Antibody variants against a gammaproteobacterial transglycosylase SLT domain-containing protein

Target sequence: MIDLPPNALIERAVEPEMLSKCIDFASKRFDVNKIVIRAIVNVEGGKIGTISKNSNGSYDLGVMQINTIHLKDIRKKYPRVGWRELAFNPCINIAVGTSILSERISESPNYWLGVGSYHSKTPKYRNRYLGKVKKAVATLIAGR

Starting antibody Fv: VH: QVQLQESGPGLVKPSQTLSLTCSFSGFSLSNPVYKGGWIRQPSGKGLEWLAYIVSDDDATYNPSLKSRLTISKDTSKNQVSLKITSVTAADTAVYFCARGYVHYFDYWGQGTLVTVSS VL: DIQMTQSTSSLSASVGDRVTITCRASQRIYNFFAWYQQKPGKAVKLLIYYASRLQSGVPSRFSGSGSGTDYTLTISSLQQEDFATYFCQQGLNRLYTFGQGTKLEIK

The predicted pose of the binder on its target:
Amino acid sequence: MIDLPPNALIERAVEPEMLSKCIDFASKRFDVNKIVIRAIVNVEGGKIGTISKNSNGSYDLGVMQINTIHLKDIRKKYPRVGWRELAFNPCINIAVGTSILSERISESPNYWLGVGSYHSKTPKYRNRYLGKVKKAVATLIAGR
Amino acid sequence: QVQLQESGPGLVKPSQTLSLTCSFSGFSLSNPVYKGGWIRQPSGKGLEWLAYIVSDDDATYNPSLKSRLTISKDTSKNQVSLKITSVTAADTAVYFCARGYVHYFDYWGQGTLVTVSS
Amino acid sequence: DIQMTQSTSSLSASVGDRVTITCRASQRIYNFFAWYQQKPGKAVKLLIYYASRLQSGVPSRFSGSGSGTDYTLTISSLQQEDFATYFCQQGLNRLYTFGQGTKLEIK
Repeated sequence: MIDLPPNALIERAVEPEMLSKCIDFASKRFDVNKIVIRAIVNVEGGKIGTISKNSNGSYDLGVMQINTIHLKDIRKKYPRVGWRELAFNPCINIAVGTSILSERISESPNYWLGVGSYHSKTPKYRNRYLGKVKKAVATLIAGR
Repeated sequence: QVQLQESGPGLVKPSQTLSLTCSFSGFSLSNPVYKGGWIRQPSGKGLEWLAYIVSDDDATYNPSLKSRLTISKDTSKNQVSLKITSVTAADTAVYFCARGYVHYFDYWGQGTLVTVSS
Repeated sequence: DIQMTQSTSSLSASVGDRVTITCRASQRIYNFFAWYQQKPGKAVKLLIYYASRLQSGVPSRFSGSGSGTDYTLTISSLQQEDFATYFCQQGLNRLYTFGQGTKLEIK
């Protein structure tokens, strides 16, 4: 069980220039189109310091709402990355979130099924999430 | 049906610039899930990735060749182009365009032979 | 840069044989790994993605396995149409590299 600090929940929006730099880095490192990463960031709605409790006792952390069930695997790949870095460091959060996203997409024969699986493998929640992400992608393409 | 077709000069003289174009059909290069890429194969040798492009400001090049390569995309024509400057006999190869899907190339063209010779 | 090594450049086999082709990465690549088939005059064909996933339209006699640095392509019962050159590829960090290829020839 992850032991979270009881009174350290200060949420801050990521500054637009910093957010763009974090996304660009993650896009290049993990080979995911930055429009897709941006769409997920918009849909997740997380900020620096966002900690969202789930019904199963896990938490979704930071900008990309990374679930704490991933902490063991994250620690194996990135020994210095814990729940605090995921909650409070936007570039670490986006890089790790994009790493998970890239893996879900890469292991799937269907790109969007992979994207939906970033949020949930449960079909109901996966499909609802995917609908939101597709809409966000369309909006970002149109606004360019 | 996804199809990729390379177009190139066939023969190029040393020191000149090699220009290649790939026409894509059956999908759109504006789709953010895909990227256009180039791979080459010298006679009797292996495959060498050259470059791929996602958007005008998002291209990646083989570091050993980066100084000589330029990749570009024309979404309205559904085409990707590659230029290689200062060619030598070592640039003689079959050039393939391919569709990038995340970490893999899921569809390839038939390839076009380019010979660099005096 | 990540080097991909296919230790066998040429392999002879007969129809019906079980064939194994190996590929080694110079560092861990986290299953961002694919197998391709190349025949003369034809487009290169993706066979296996994410180290072990079979691409749509590829016969089930093809399978991929491995993790870390060591990866294997297996053809369980070789068919006439399987005589080709096979390439491995890694896709980590947007910097793609291919193995040298293994040519599978009729014995």

Antibody residues are marked HC (heavy chain) or LC (light chain) and numbered sequentially along each chain. Unmarked residues belong to the target.

The site consists mainly of two stretches of helix and loop, Ser27 to Ile35 and Ser102 to Trp112, along with Ile141. Each variant is built on and compared with the reference, the best design so far. All structures and effects here come from a structural model, so they are plausible predictions that no experiment has checked.

1. What does LC Tyr30Phe + LC Arg94Ile do? Computed binding drops sharply. In the reference, LC Tyr30 rests against Lys77, while LC Arg94 hydrogen-bonds to Ser27, lies against Lys28 and forms a salt bridge with Asp31. Isoleucine cannot supply those polar bonds, but the variant has no reliable modelled placement, and the two changes cannot be judged separately.

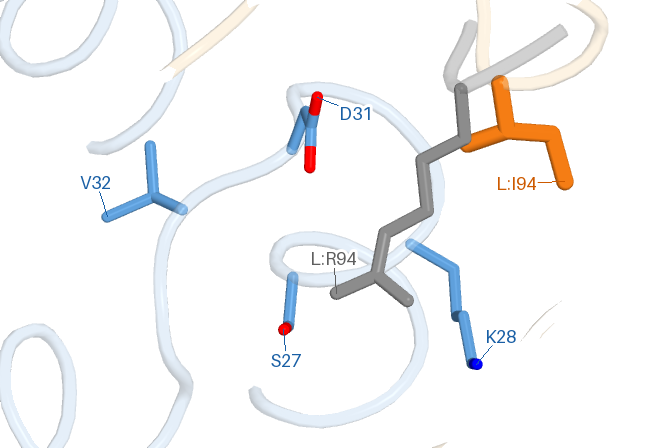
LC Arg94Ile near Ser27, Lys28 and Asp31, with the old side chain gray, the new one orange and target residues blue. Throughout, dashed lines are the polar contacts of just the one model drawn; the text counts only contacts that most of the models share.

2. How does HC Tyr104Arg + LC Tyr50Lys fare? The pair is expected to hurt badly. HC Tyr104 contacts Ser106, and LC Tyr50 covers Glu103, Ser106 and Glu107, hydrogen-bonding to Glu103. Flexible cations may replace these rings poorly despite the nearby acids, though the new complex is too uncertain to show why.

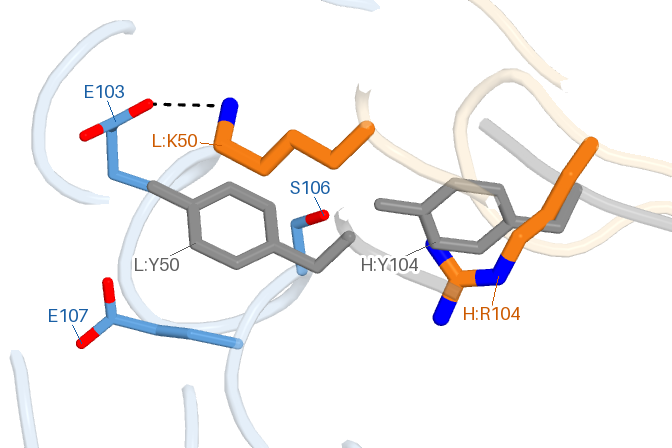
HC Tyr104Arg + LC Tyr50Lys with Glu103, Ser106 and Glu107.

3. What follows from LC Arg94His? The modelled interaction gets much weaker, and no dependable structure emerges. Histidine is shorter and mostly uncharged, so it probably cannot reproduce arginine's bonds to Ser27 and Asp31.

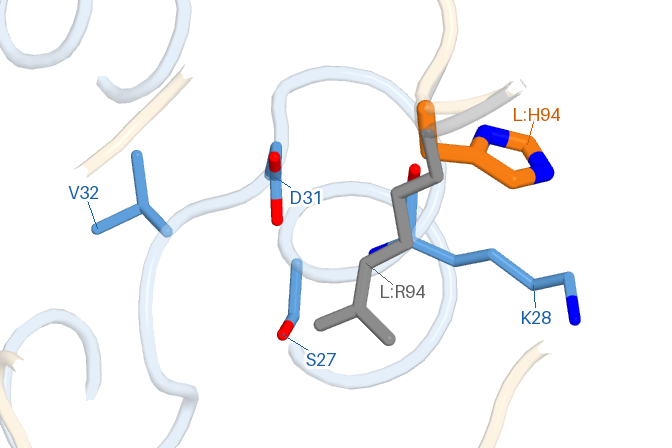
LC Arg94His beside Ser27, Lys28 and Asp31.

4. And LC Arg94Trp? Computed binding again falls steeply, leaving the new contacts uncertain. Tryptophan is large but rigid and neutral, which suggests that bulk cannot stand in for arginine's charge and hydrogen-bond donors.

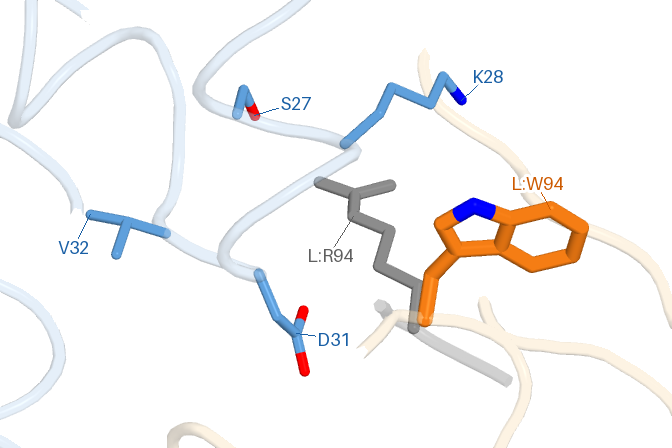
LC Arg94Trp beside Ser27, Lys28 and Asp31.

5. What is the effect of LC Phe32Arg? It is expected to help greatly, and this variant becomes the reference. Phenylalanine only grazes Ser102, Glu103 and Ser106, whereas arginine hydrogen-bonds to Ser102 and forms a salt bridge with Glu103. A charged donor seems to suit this polar, acidic helix face. Nearby, HC Val102 replaces HC Tyr104 against Ser106.

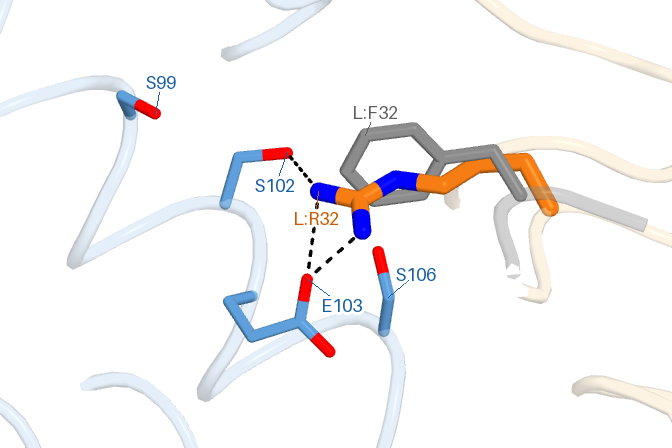
LC Phe32Arg with Ser99, Ser102, Glu103 and Ser106.

6. How does LC Tyr30Lys compare? Computed binding holds about level, so the reference stays. The tyrosine now only brushes Glu103, perhaps leaving little to lose. Lysine sits near the like-charged Lys77, LC Tyr50 loses Glu103, and LC Arg32 shifts its hydrogen bond from Ser102 to Ser106, all without a clear net cost.

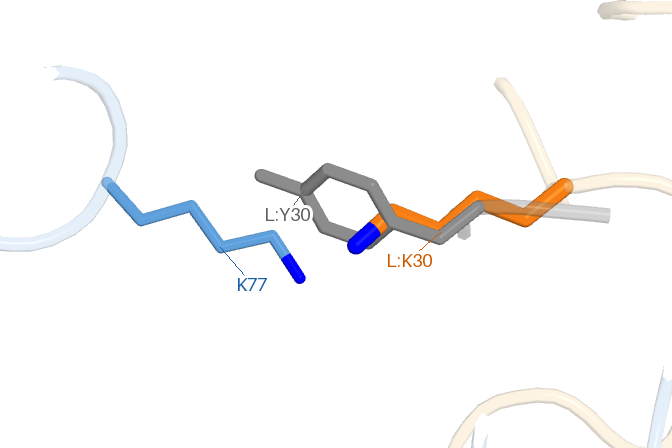
LC Tyr30Lys near Lys77.

7. What about LC Tyr30Asn + LC Phe33Leu? The modelled interaction gets stronger, and both changes carry forward. The small amide of LC Asn30 hydrogen-bonds to Glu103, although LC Tyr50 loses its packing there. Neither residue at LC position 33 touches the target steadily. The new bond is a plausible cause, but an indirect contribution from leucine cannot be excluded.

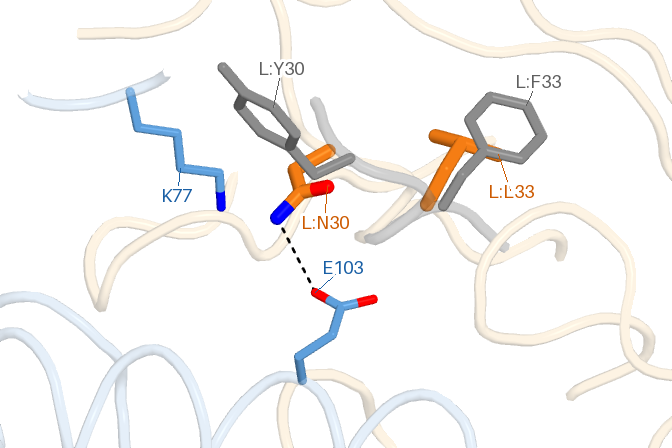
LC Tyr30Asn + LC Phe33Leu with Lys77 and Glu103.

8. What does LC Arg32Tyr do? Computed binding goes down. Tyrosine leans on Ser106 but gives up the Ser102 hydrogen bond and Glu103 salt bridge, and LC Asn30 also loses Glu103. Hydrogen bonds gained elsewhere apparently do not compensate.

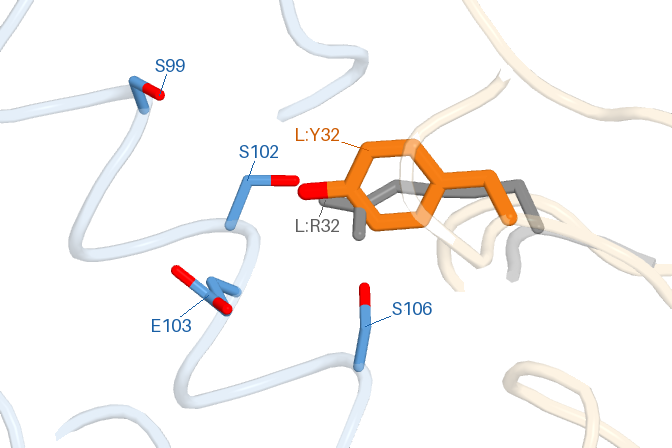
LC Arg32Tyr with Ser102, Glu103 and Ser106.

9. How does LC Tyr49Phe fare? It is expected to make little difference and is not kept. This framework tyrosine skims Ser108 and Pro109, while phenylalanine settles against Pro109. The hydroxyl appears dispensable beside this loop.

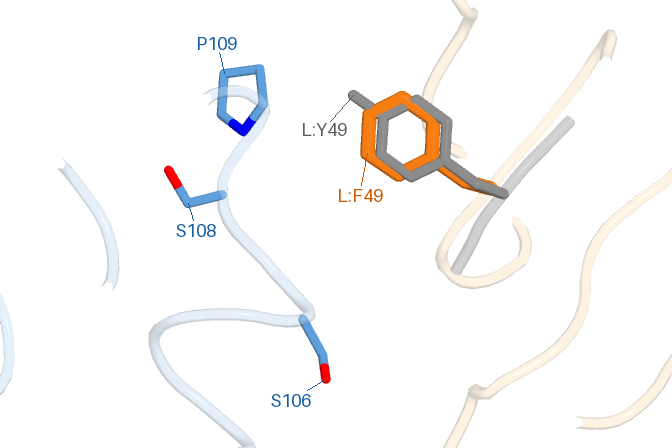
LC Tyr49Phe near Ser106, Ser108 and Pro109.

10. What happens with HC Val33Tyr? The modelled interaction weakens greatly. Tyrosine keeps valine's contacts with Tyr111 and Trp112 and even hydrogen-bonds to Trp112. However, hydrogen bonds from HC Tyr52 to Asp31 and from LC Arg94 to the Ser27 side chain disappear. The larger ring may push the antibody out of register with the other stretch.

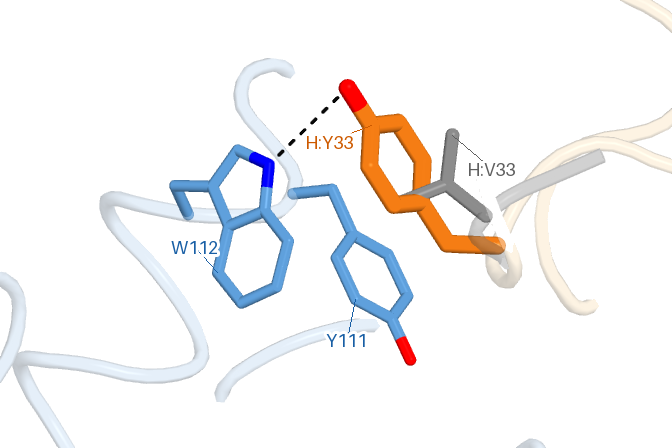
HC Val33Tyr beside Tyr111 and Trp112.

11. And HC Asp56Phe? Computed binding goes up, giving a new reference. Aspartate has no lasting contact, whereas phenylalanine nestles against Ile35, Ile141 and Arg144, probably burying nonpolar surface. HC Ser55 gains a backbone hydrogen bond to Asn33, and HC Asp57 trades its Lys34 salt bridge for contacts with Ser27 and Asn33. The gain comes even though HC Pro32 leaves Ile141 and LC Arg94 loses its Asp31 salt bridge.

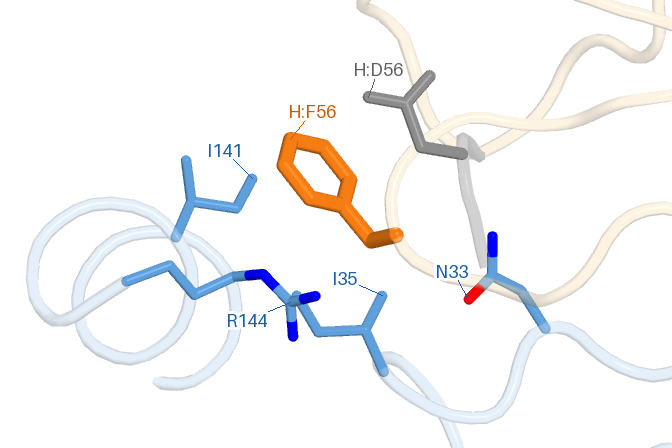
HC Asp56Phe with Asn33, Ile35, Ile141 and Arg144, the old binder laid onto the new pose.

12. What is the effect of LC Arg94Asp? This change is expected to hurt severely. Aspartate retains only the Lys28 contact, losing the Ser27 hydrogen bonds and the packing against Asp31, whose charge may repel it. The salt bridge from HC Asp58 to Lys28 also breaks.

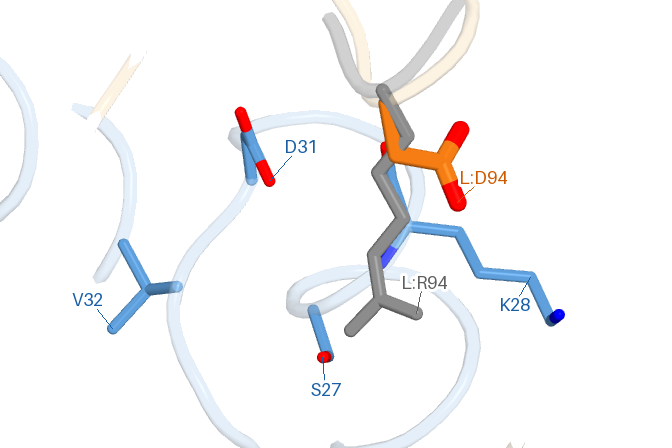
LC Arg94Asp beside Ser27, Lys28 and Asp31.

13. How does HC Phe56Asp + HC His103Pro compare? Computed binding is far lower. Restoring aspartate vacates the Ile35 patch. Proline touches Ser106 but cannot donate histidine's hydrogen bonds to Asp31 and Ser106. The loss looks larger than the gain in variant 11, suggesting that proline adds harm, though it is not tested alone.

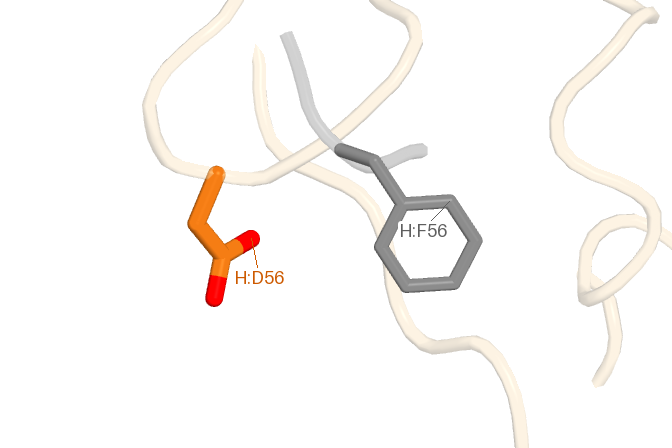
HC Phe56Asp, with the old binder laid onto the new pose and no target residue close enough to draw.

14. What follows from HC Tyr52Phe + HC Phe56Met? The modelled interaction gets weaker. Without the hydroxyl, HC Phe52 cannot hydrogen-bond to Asp31. The flexible HC Met56 finds no steady contact where the ring meets Ile35, Ile141 and Arg144, and neighbouring bonds to Ser27 and Asn33 vanish. Either change, or both, could be responsible.

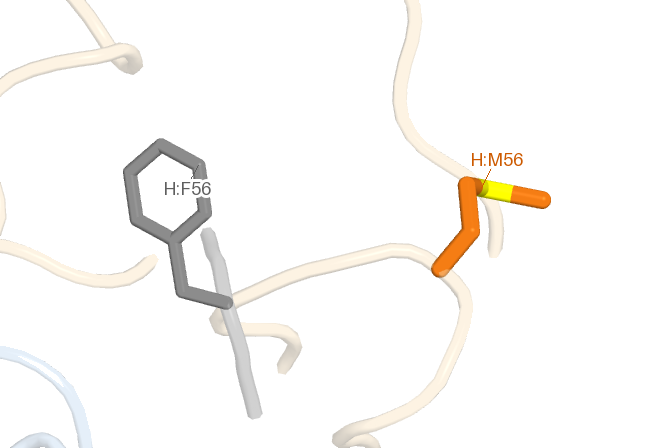
HC Phe56Met, with the old binder overlaid on the new pose and no target residue within drawing range.

15. What does LC Arg32Asp do? It sends computed binding sharply down. Aspartate scarcely reaches Ser106 and loses arginine's bonds to Ser102 and Glu103, while HC Phe56 slips off Ile141. Repulsion from Glu103 could explain why an acid costs more here than neutral tyrosine.

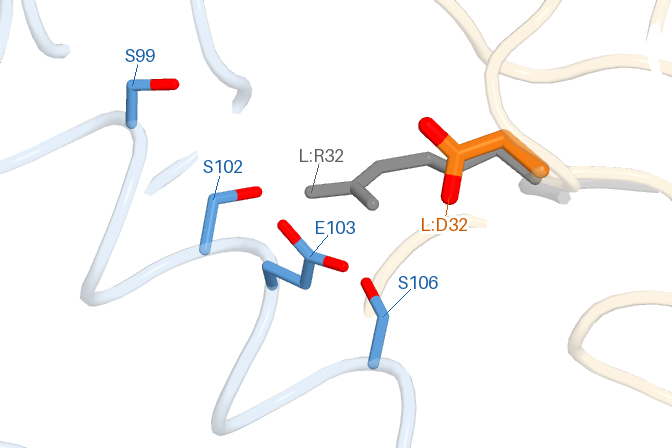
LC Arg32Asp with Ser102, Glu103 and Ser106.

16. What about HC Val33Asn? The modelled interaction is essentially unchanged, and valine stays. Asparagine lies against Tyr111 and Trp112 just as valine does. Taken with variant 10, this suggests that size matters more here than polarity.

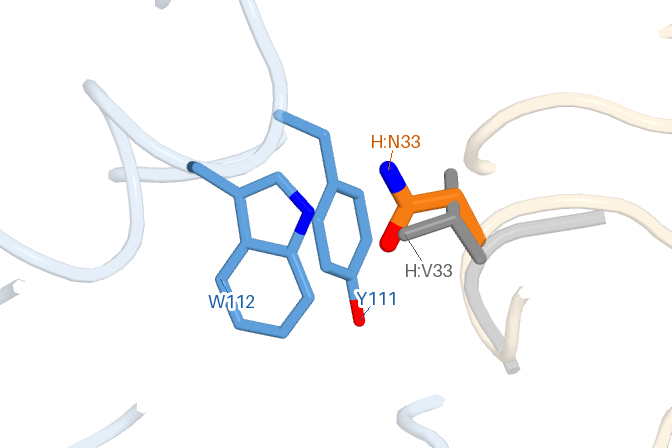
HC Val33Asn beside Tyr111 and Trp112.

The best design overall is variant 11, carrying HC Asp56Phe + LC Tyr30Asn + LC Phe32Arg + LC Phe33Leu. Its interface is modelled with confidence, and its predicted binding is far better than that of the start.

Its sequence: VH: QVQLQESGPGLVKPSQTLSLTCSFSGFSLSNPVYKGGWIRQPSGKGLEWLAYIVSFDDATYNPSLKSRLTISKDTSKNQVSLKITSVTAADTAVYFCARGYVHYFDYWGQGTLVTVSS VL: DIQMTQSTSSLSASVGDRVTITCRASQRINNRLAWYQQKPGKAVKLLIYYASRLQSGVPSRFSGSGSGTDYTLTISSLQQEDFATYFCQQGLNRLYTFGQGTKLEIK

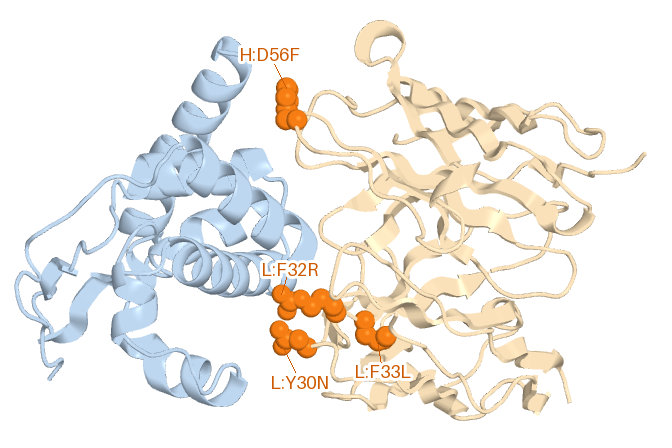
The whole final complex, with the target pale blue, the binder pale orange and side chains that differ from the start as orange spheres.

Against this target, the predictions favor arginine at two places: LC 32, facing Ser102 and Glu103, and LC 94, facing Ser27, Lys28 and Asp31. They also favor phenylalanine at HC 56 against Ile35 and Ile141, and a compact side chain at HC 33 against Tyr111 and Trp112. With less certainty, because the evidence comes from paired changes, they support the hydrogen-bonding LC Asn30, LC Tyr50, HC Tyr52 and HC His103 around Glu103 and Asp31. LC 49 accepts tyrosine or phenylalanine. The predictions argue against replacing either arginine, whether with an acid or a ring, and against a bulky residue at HC 33, even one that adds a hydrogen bond.